# Designing a minibinder for AP complex subunit sigma

The target is AP complex subunit sigma from Teleostei.

Target sequence: MIKFLLMVNKQGQTRLSKYYEAVDLGKRAALEADVVRGCLARRKEECSFVEYKDYKLVYRQYAALFIVVGVTENENELSIYELVHNFVEVLDKYFSRVSELDIMFNLDKVHIILDEMILNGHIVETNKNRILAPLLALDKMTES

Starting binder: MRALVKKIIDDLGERYGARYAAEAEDLFYEYVEAKGAEGLPESELRVIAEYYYLKFLPYKASN

Predicted complex (target, then binder):
Amino acid sequence: MIKFLLMVNKQGQTRLSKYYEAVDLGKRAALEADVVRGCLARRKEECSFVEYKDYKLVYRQYAALFIVVGVTENENELSIYELVHNFVEVLDKYFSRVSELDIMFNLDKVHIILDEMILNGHIVETNKNRILAPLLALDKMTES
Amino acid sequence: MRALVKKIIDDLGERYGARYAAEAEDLFYEYVEAKGAEGLPESELRVIAEYYYLKFLPYKASN
């Protein structure tokens, strides 16, 4: 089960957080601070799969952003690694090479993409065209 | 390219306030690299930078 997904910049600022299970607000702040500190300390060649407290963490860096997914012990880490890659590819397709500014000012659209891919902590869609179809349809209704 | 971005952001900082200009410079430089926009004329880069700078100031103020 996927517990959370974070997008964090190199300065330690969280640009997106999504929780798929209830986490107390005080625990969220501490968790994010610990994960951010771990991300900032990592070297480029370090392993993408890390144990942290009760979580297995899947890290991946894309340009100026780190994507971190926290999962339960019984989750398939390789499937999550592929999910993170797929998420970035979807973002790149929609934003034509995604930037940090795109995330910052289109957070609603990023959440729409995530909600097509992950439902209640489970991967439910991996096809990029199907993931983007609702968002592209919404864009047509508002831009024409 | 980094020097041009700095010049553009410095001018915006003088005009609209420089409190967050260093962060805006880093973000806009990354934007230019991500989009492959290094070949755009300076005048067009300035329009894009001003658009984002003016969106960026209220974003920071609301945090």

All structures and binding effects described here come from prediction, not measurement.

## 1. What does arginine in place of the binder's Lys55 do?

Prediction: The change is neutral. Both long, positive side chains rest against the target's Phe105 from helix 3, so they probably do the same job. The starting binder remains the best design so far.

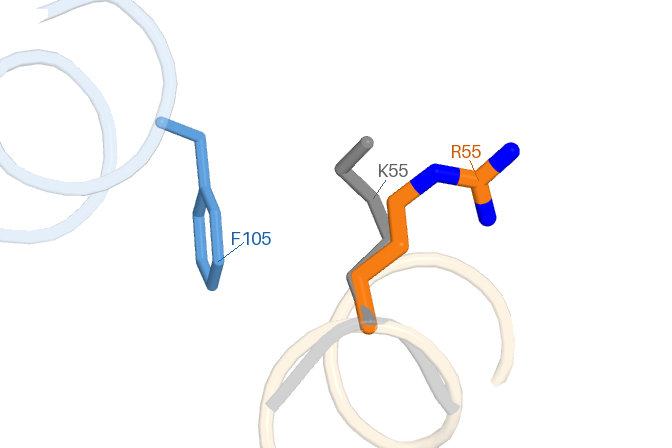
Arginine in place of Lys55 beside Phe105, with the old side chain gray, the new one orange and the target blue. Dashes in these pictures mark polar contacts in a single prediction; the text goes by what most predictions agree on, which may be fewer bonds.

## 2. What about leucine in place of Ala37?

Prediction: Computed binding holds steady. Neither residue makes a lasting target contact from this loop, and although the binder's Ala34 stops leaning on the target's Ser99, no cost is apparent. Alanine stays.

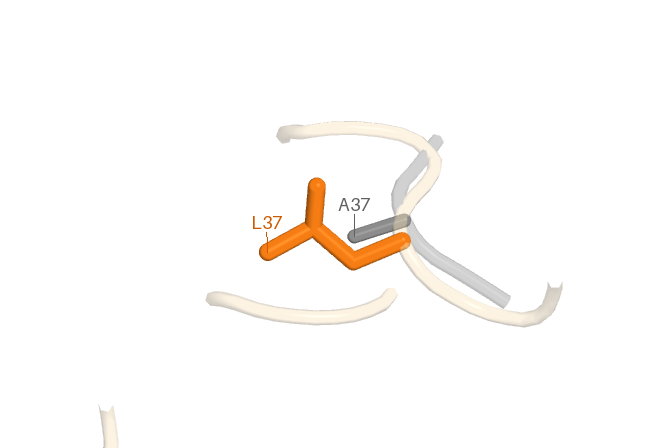
Leucine in place of Ala37, with no target residue near enough to show.

## 3. How does proline in place of Ala22 fare?

Prediction: Computed binding goes down sharply, and the binder's placement becomes uncertain. Ala22 has no consistent target contact, but it lies in helix 2, which carries much of the interface. Proline lacks a backbone NH and may distort that helix.

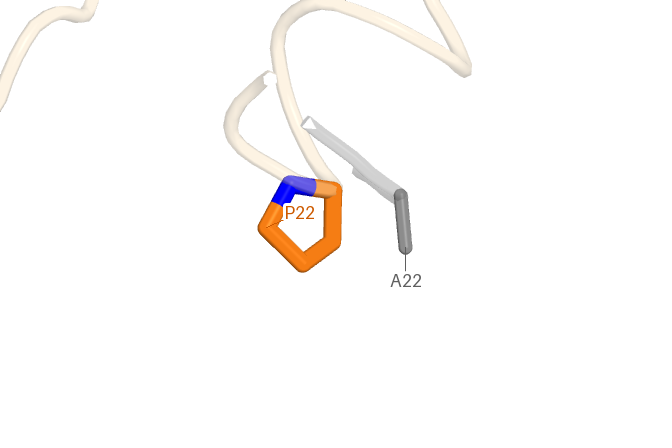
Proline in place of Ala22, overlaid on the earlier pose, with no target residue nearby.

## 4. What happens with arginine in place of Glu23?

Prediction: Predicted affinity decreases greatly, with no reliable pose. Glu23, in helix 2, forms a salt bridge with the target's Arg15. Arginine removes the negative partner and would likely bring two positive charges together.

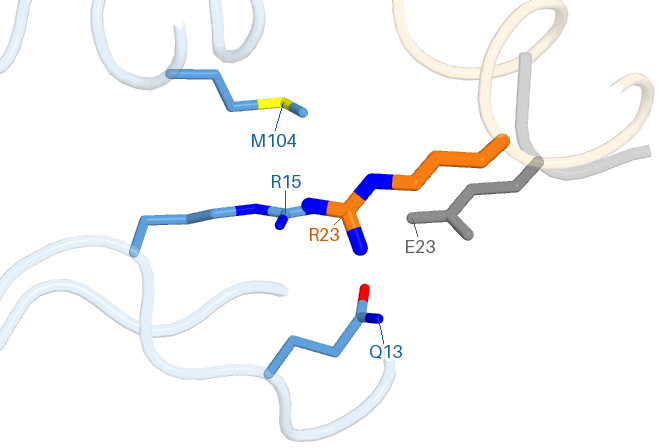
Arginine in place of Glu23, overlaid on the earlier pose near target Gln13, Arg15 and Met104.

## 5. And phenylalanine in place of Leu27?

Prediction: The change is strongly deleterious, and the modelled complex is doubtful. Leu27 nestles from helix 2 against the target's Glu100, Leu101 and Met104. A rigid ring, though also hydrophobic, may not fit that space.

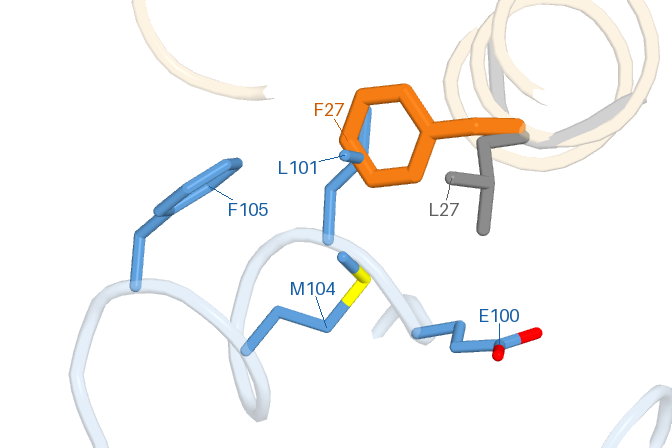
Phenylalanine in place of Leu27, overlaid on the earlier pose with target Glu100, Leu101, Met104 and Phe105.

## 6. What does aspartate in place of Gly36 do?

Prediction: Computed binding goes down, and the pose is uncertain. Gly36 only grazes the target's Arg97, so lost contacts explain little. The loop following helix 2 may need glycine's backbone freedom more than a possible charge pair.

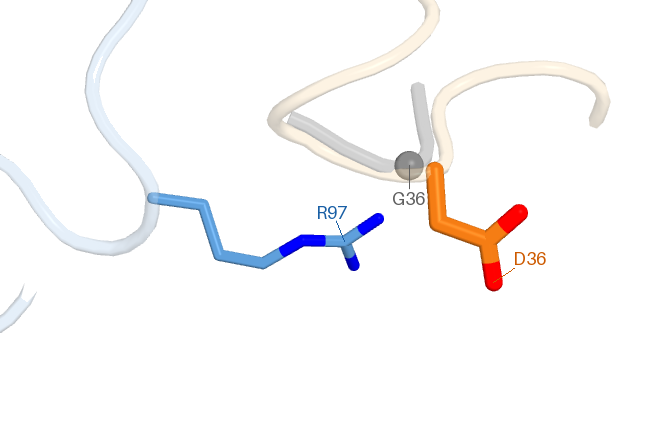
Aspartate in place of Gly36, overlaid on the earlier pose beside target Arg97.

## 7. How does glutamine in place of Lys35 fare?

Prediction: There is a large decrease in predicted affinity, and no dependable pose. From the end of helix 2, Lys35 hydrogen bonds to the backbone of the target's Phe95 and Arg97 and forms a salt bridge with Asp102. Shorter, uncharged glutamine probably cannot sustain this network.

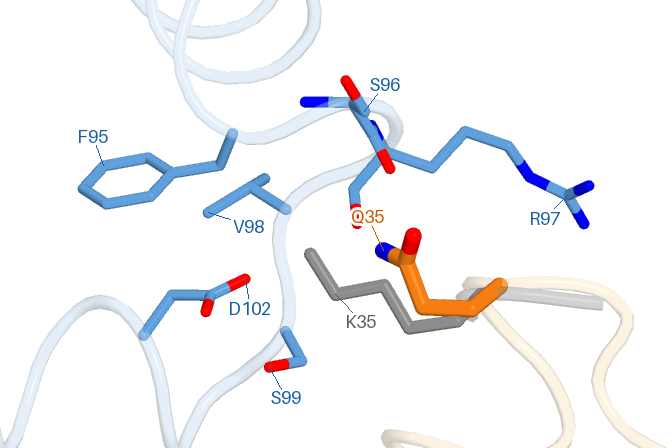
Glutamine in place of Lys35, overlaid on the earlier pose near target Phe95, Arg97 and Asp102.

## 8. What about proline in place of Glu33?

Prediction: Computed binding goes down steeply, leaving the placement in doubt. Glu33 merely brushes the target's Arg97. As at position 22, proline probably disturbs helix 2, here just before the binder's Ala34 and Lys35.

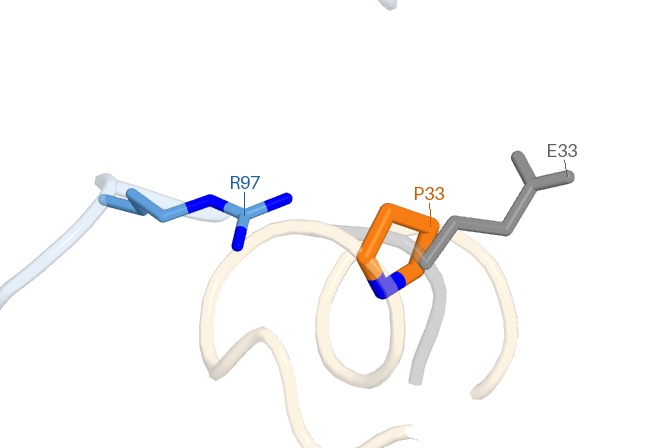
Proline in place of Glu33, overlaid on the earlier pose beside target Arg97.

## 9. What happens with leucine in place of Glu23?

Prediction: This change is highly deleterious, with an unreliable pose. Leucine adds no repelling charge, yet it cannot form a salt bridge with the target's Arg15. Together with design 4, this suggests that losing the acidic group is costly in itself.

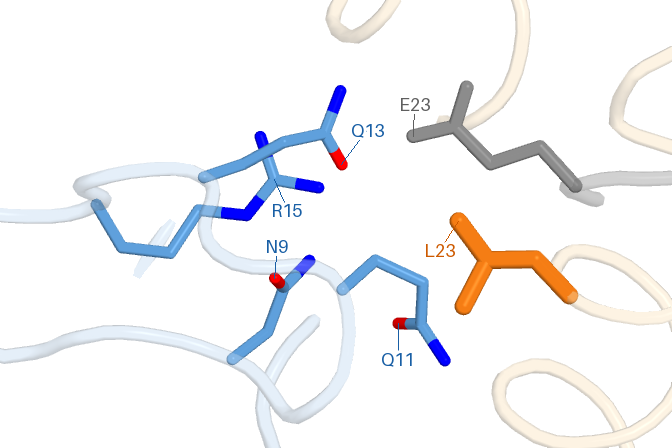
Leucine in place of Glu23, with target Asn9, Gln11, Gln13 and Arg15.

## 10. And threonine in place of Lys60?

Prediction: Predicted affinity decreases, and the pose cannot be trusted. Lys60, in helix 3, has only a glancing contact with the target's Gln13, too little to explain the result. Threonine's branched side chain may suit the helix less well.

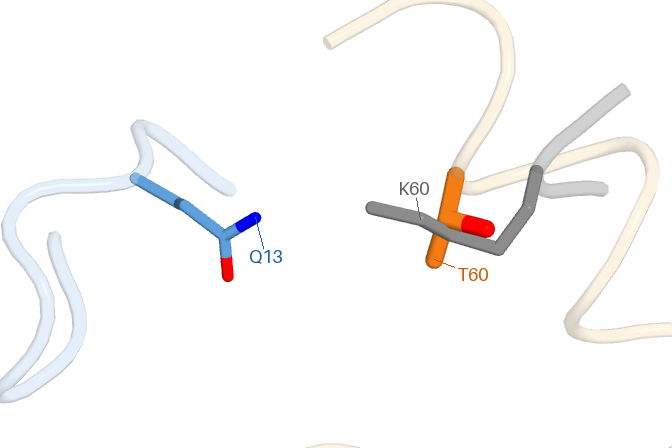
Threonine in place of Lys60, near target Gln13.

## 11. What does tyrosine in place of Leu27 do?

Prediction: Computed binding goes down, though less than with phenylalanine, and the placement is again unsure. Both results suggest that leucine fits against the target's Glu100, Leu101 and Met104 better than a ring does. The starting binder is still the best design so far.

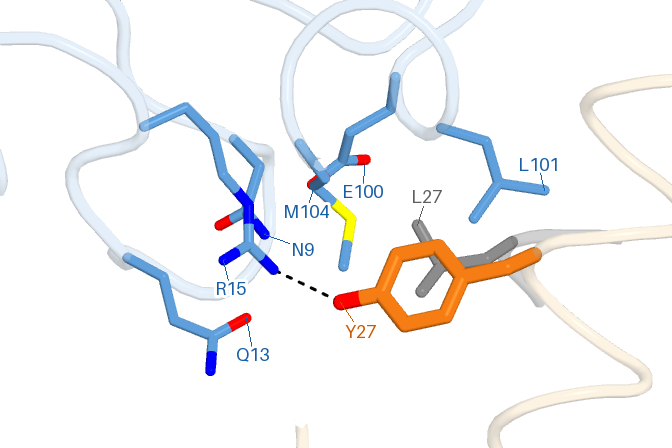
Tyrosine in place of Leu27, with target residues including Glu100, Leu101 and Met104.

## 12. How does glutamate in place of Tyr51 fare?

Prediction: Predicted affinity increases, making this the best design so far, and Glu51 is carried forward. Neither side chain keeps contact with the target from this spot in helix 3, so contacts do not explain the gain. Glutamate might stabilize the binder's own helix.

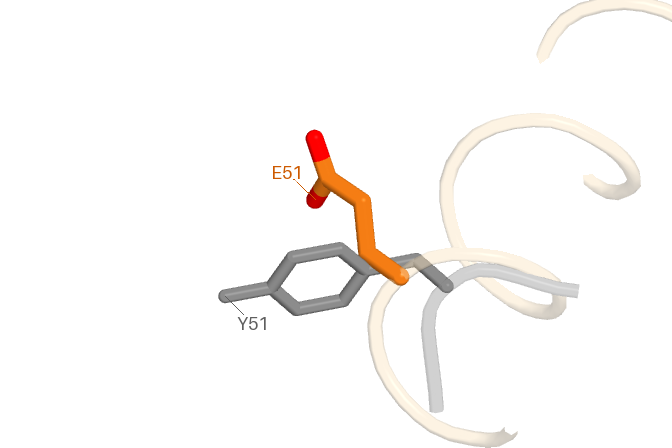
Glutamate in place of Tyr51, with no target residue near enough to show.

## 13. What about glycine in place of Ala34?

Prediction: Computed binding goes down a long way. Ala34, late in helix 2, lies against the target's Ser99 and hydrogen bonds through its backbone to Arg97, whereas glycine only skims Arg97. The binder's Lys35 gains a hydrogen bond to the backbone of target Ser96. However, the binder's Glu30 loses its contact with target Ala64 and its bond to the Glu100 backbone, and sits near Glu100's like charge. Flexible glycine may loosen this end of the helix.

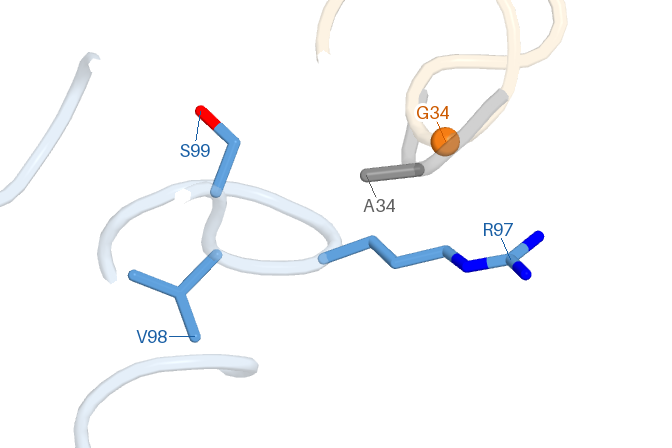
Glycine in place of Ala34, with target Arg97, Val98 and Ser99.

## 14. What does leucine in place of Ala37 do alongside Glu51?

Prediction: The change is again neutral. The loop position makes no regular target contact with either residue, so the larger hydrophobic group seems to have nothing to bury against. It is not kept.

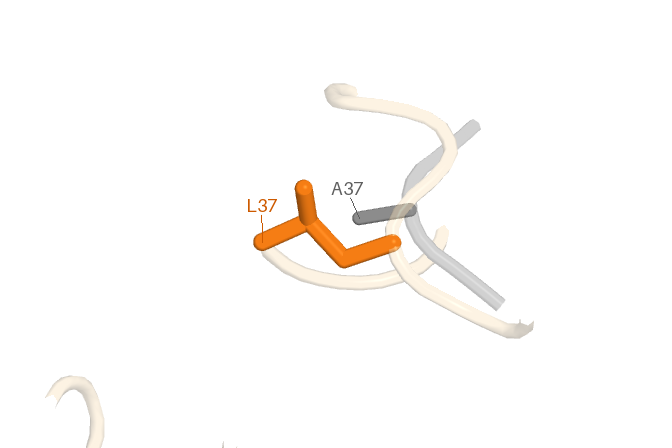
Leucine in place of Ala37, with no target residue close by.

## 15. What happens with lysine in place of Tyr31?

Prediction: Predicted affinity decreases sharply, and no convincing pose emerges. Tyr31, in helix 2, lays its ring against the target's Leu101. A flexible, charged lysine is probably a poor cover for this hydrophobic surface.

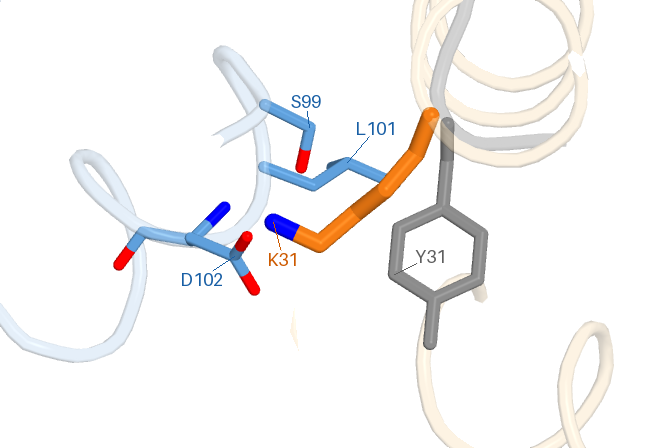
Lysine in place of Tyr31, overlaid on the earlier pose with target Ser99, Leu101 and Asp102.

## 16. And phenylalanine in place of Ala24?

Prediction: Computed binding goes up greatly, and Phe24 joins Glu51 in the best design so far. Ala24 has no stable target contact, but the ring reaches from helix 2 to the target's Leu101, already touched by the binder's Leu27, Tyr31 and Tyr52. It likely buries more of that hydrophobic side chain.

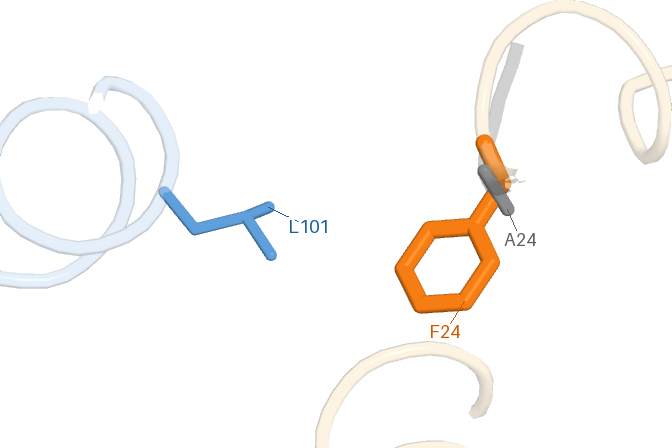
Phenylalanine in place of Ala24, beside target Leu101.

## 17. How does valine in place of Ala34 fare?

Prediction: Predicted affinity is about the same, so alanine stays. Valine presses against the target's Arg97 and Ser99 but lacks alanine's backbone hydrogen bond. The binder's Tyr31 loses a contact with Ser99, and its Glu30 approaches the like charge of target Glu100. Extra packing, which glycine cannot offer, may offset these costs.

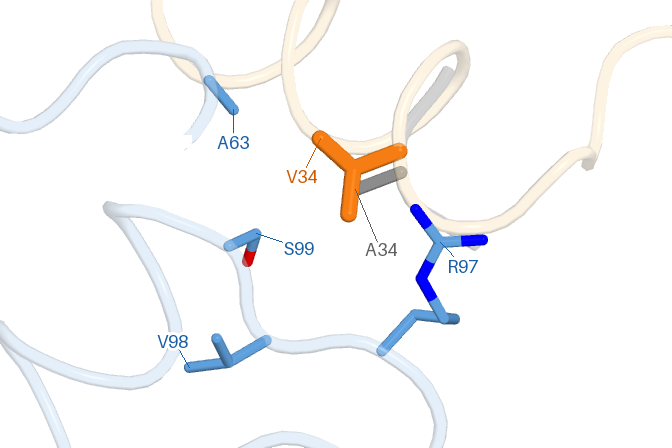
Valine in place of Ala34, with target Ala63, Arg97, Val98 and Ser99.

## 18. What about tryptophan in place of Phe28?

Prediction: The change is deleterious. Either ring makes only faint contact with the target's Leu101, but neighboring contacts suffer. The binder's Glu23 loses a hydrogen bond to target Gln13, its Tyr31 and Ala34 come off Ser99, and its Glu30 nears the negative Glu100. The bulkier ring may shift helix 2.

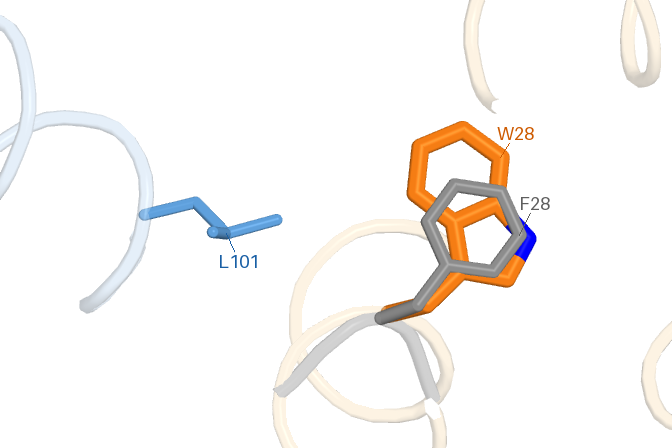
Tryptophan in place of Phe28, beside target Leu101.

## 19. What does serine in place of Ala18 do?

Prediction: Computed binding is essentially unchanged. Neither small residue holds a target contact from this loop, so the added hydroxyl appears to have no partner there. Alanine is retained.

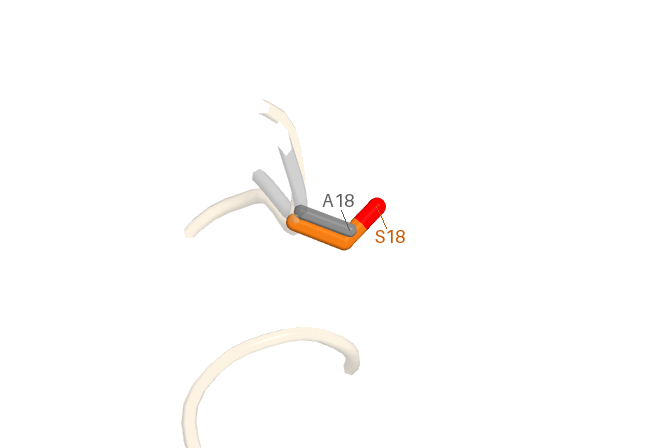
Serine in place of Ala18, with no target residue near enough to show.

## What does this target want from a binder?

The best design overall is design 16, with phenylalanine in place of Ala24 and glutamate in place of Tyr51. Its predicted affinity is far above that of the starting binder, and its interface is modelled with confidence.

Final binder: MRALVKKIIDDLGERYGARYAAEFEDLFYEYVEAKGAEGLPESELRVIAEEYYLKFLPYKASN

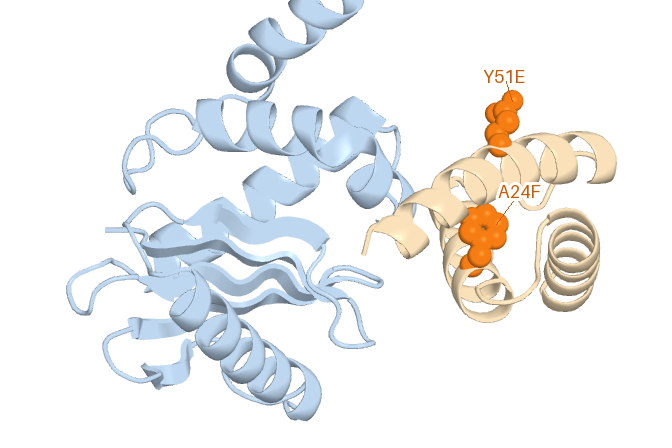
The final complex, with the target pale blue, the binder pale orange and the changed side chains as orange spheres.

The predictions favor hydrophobic cover for the target's Leu101, Met104 and Phe105. Binder helix 2 supplies rings at 24 and 31 and leucine at 27. Helix 3 adds Tyr52, Phe56 and Tyr59, none of them varied here, and either lysine or arginine at 55.

Around that patch, they favor an acid at binder position 23 for the target's Arg15 and Gln13, and lysine at 35 for Asp102 and the neighboring backbone. Binder Glu30 and Tyr59 add hydrogen bonds to the target's Glu100 backbone and Arg15, respectively, and alanine or valine suits position 34. Glu51, Gly36 and Lys60 are also preferred over the alternatives tried, despite little or no target contact.

The predictions argue against proline within helix 2, glycine at 34, rings at 27, tryptophan at 28, lysine at 31 and removing the charges at 23 or 35.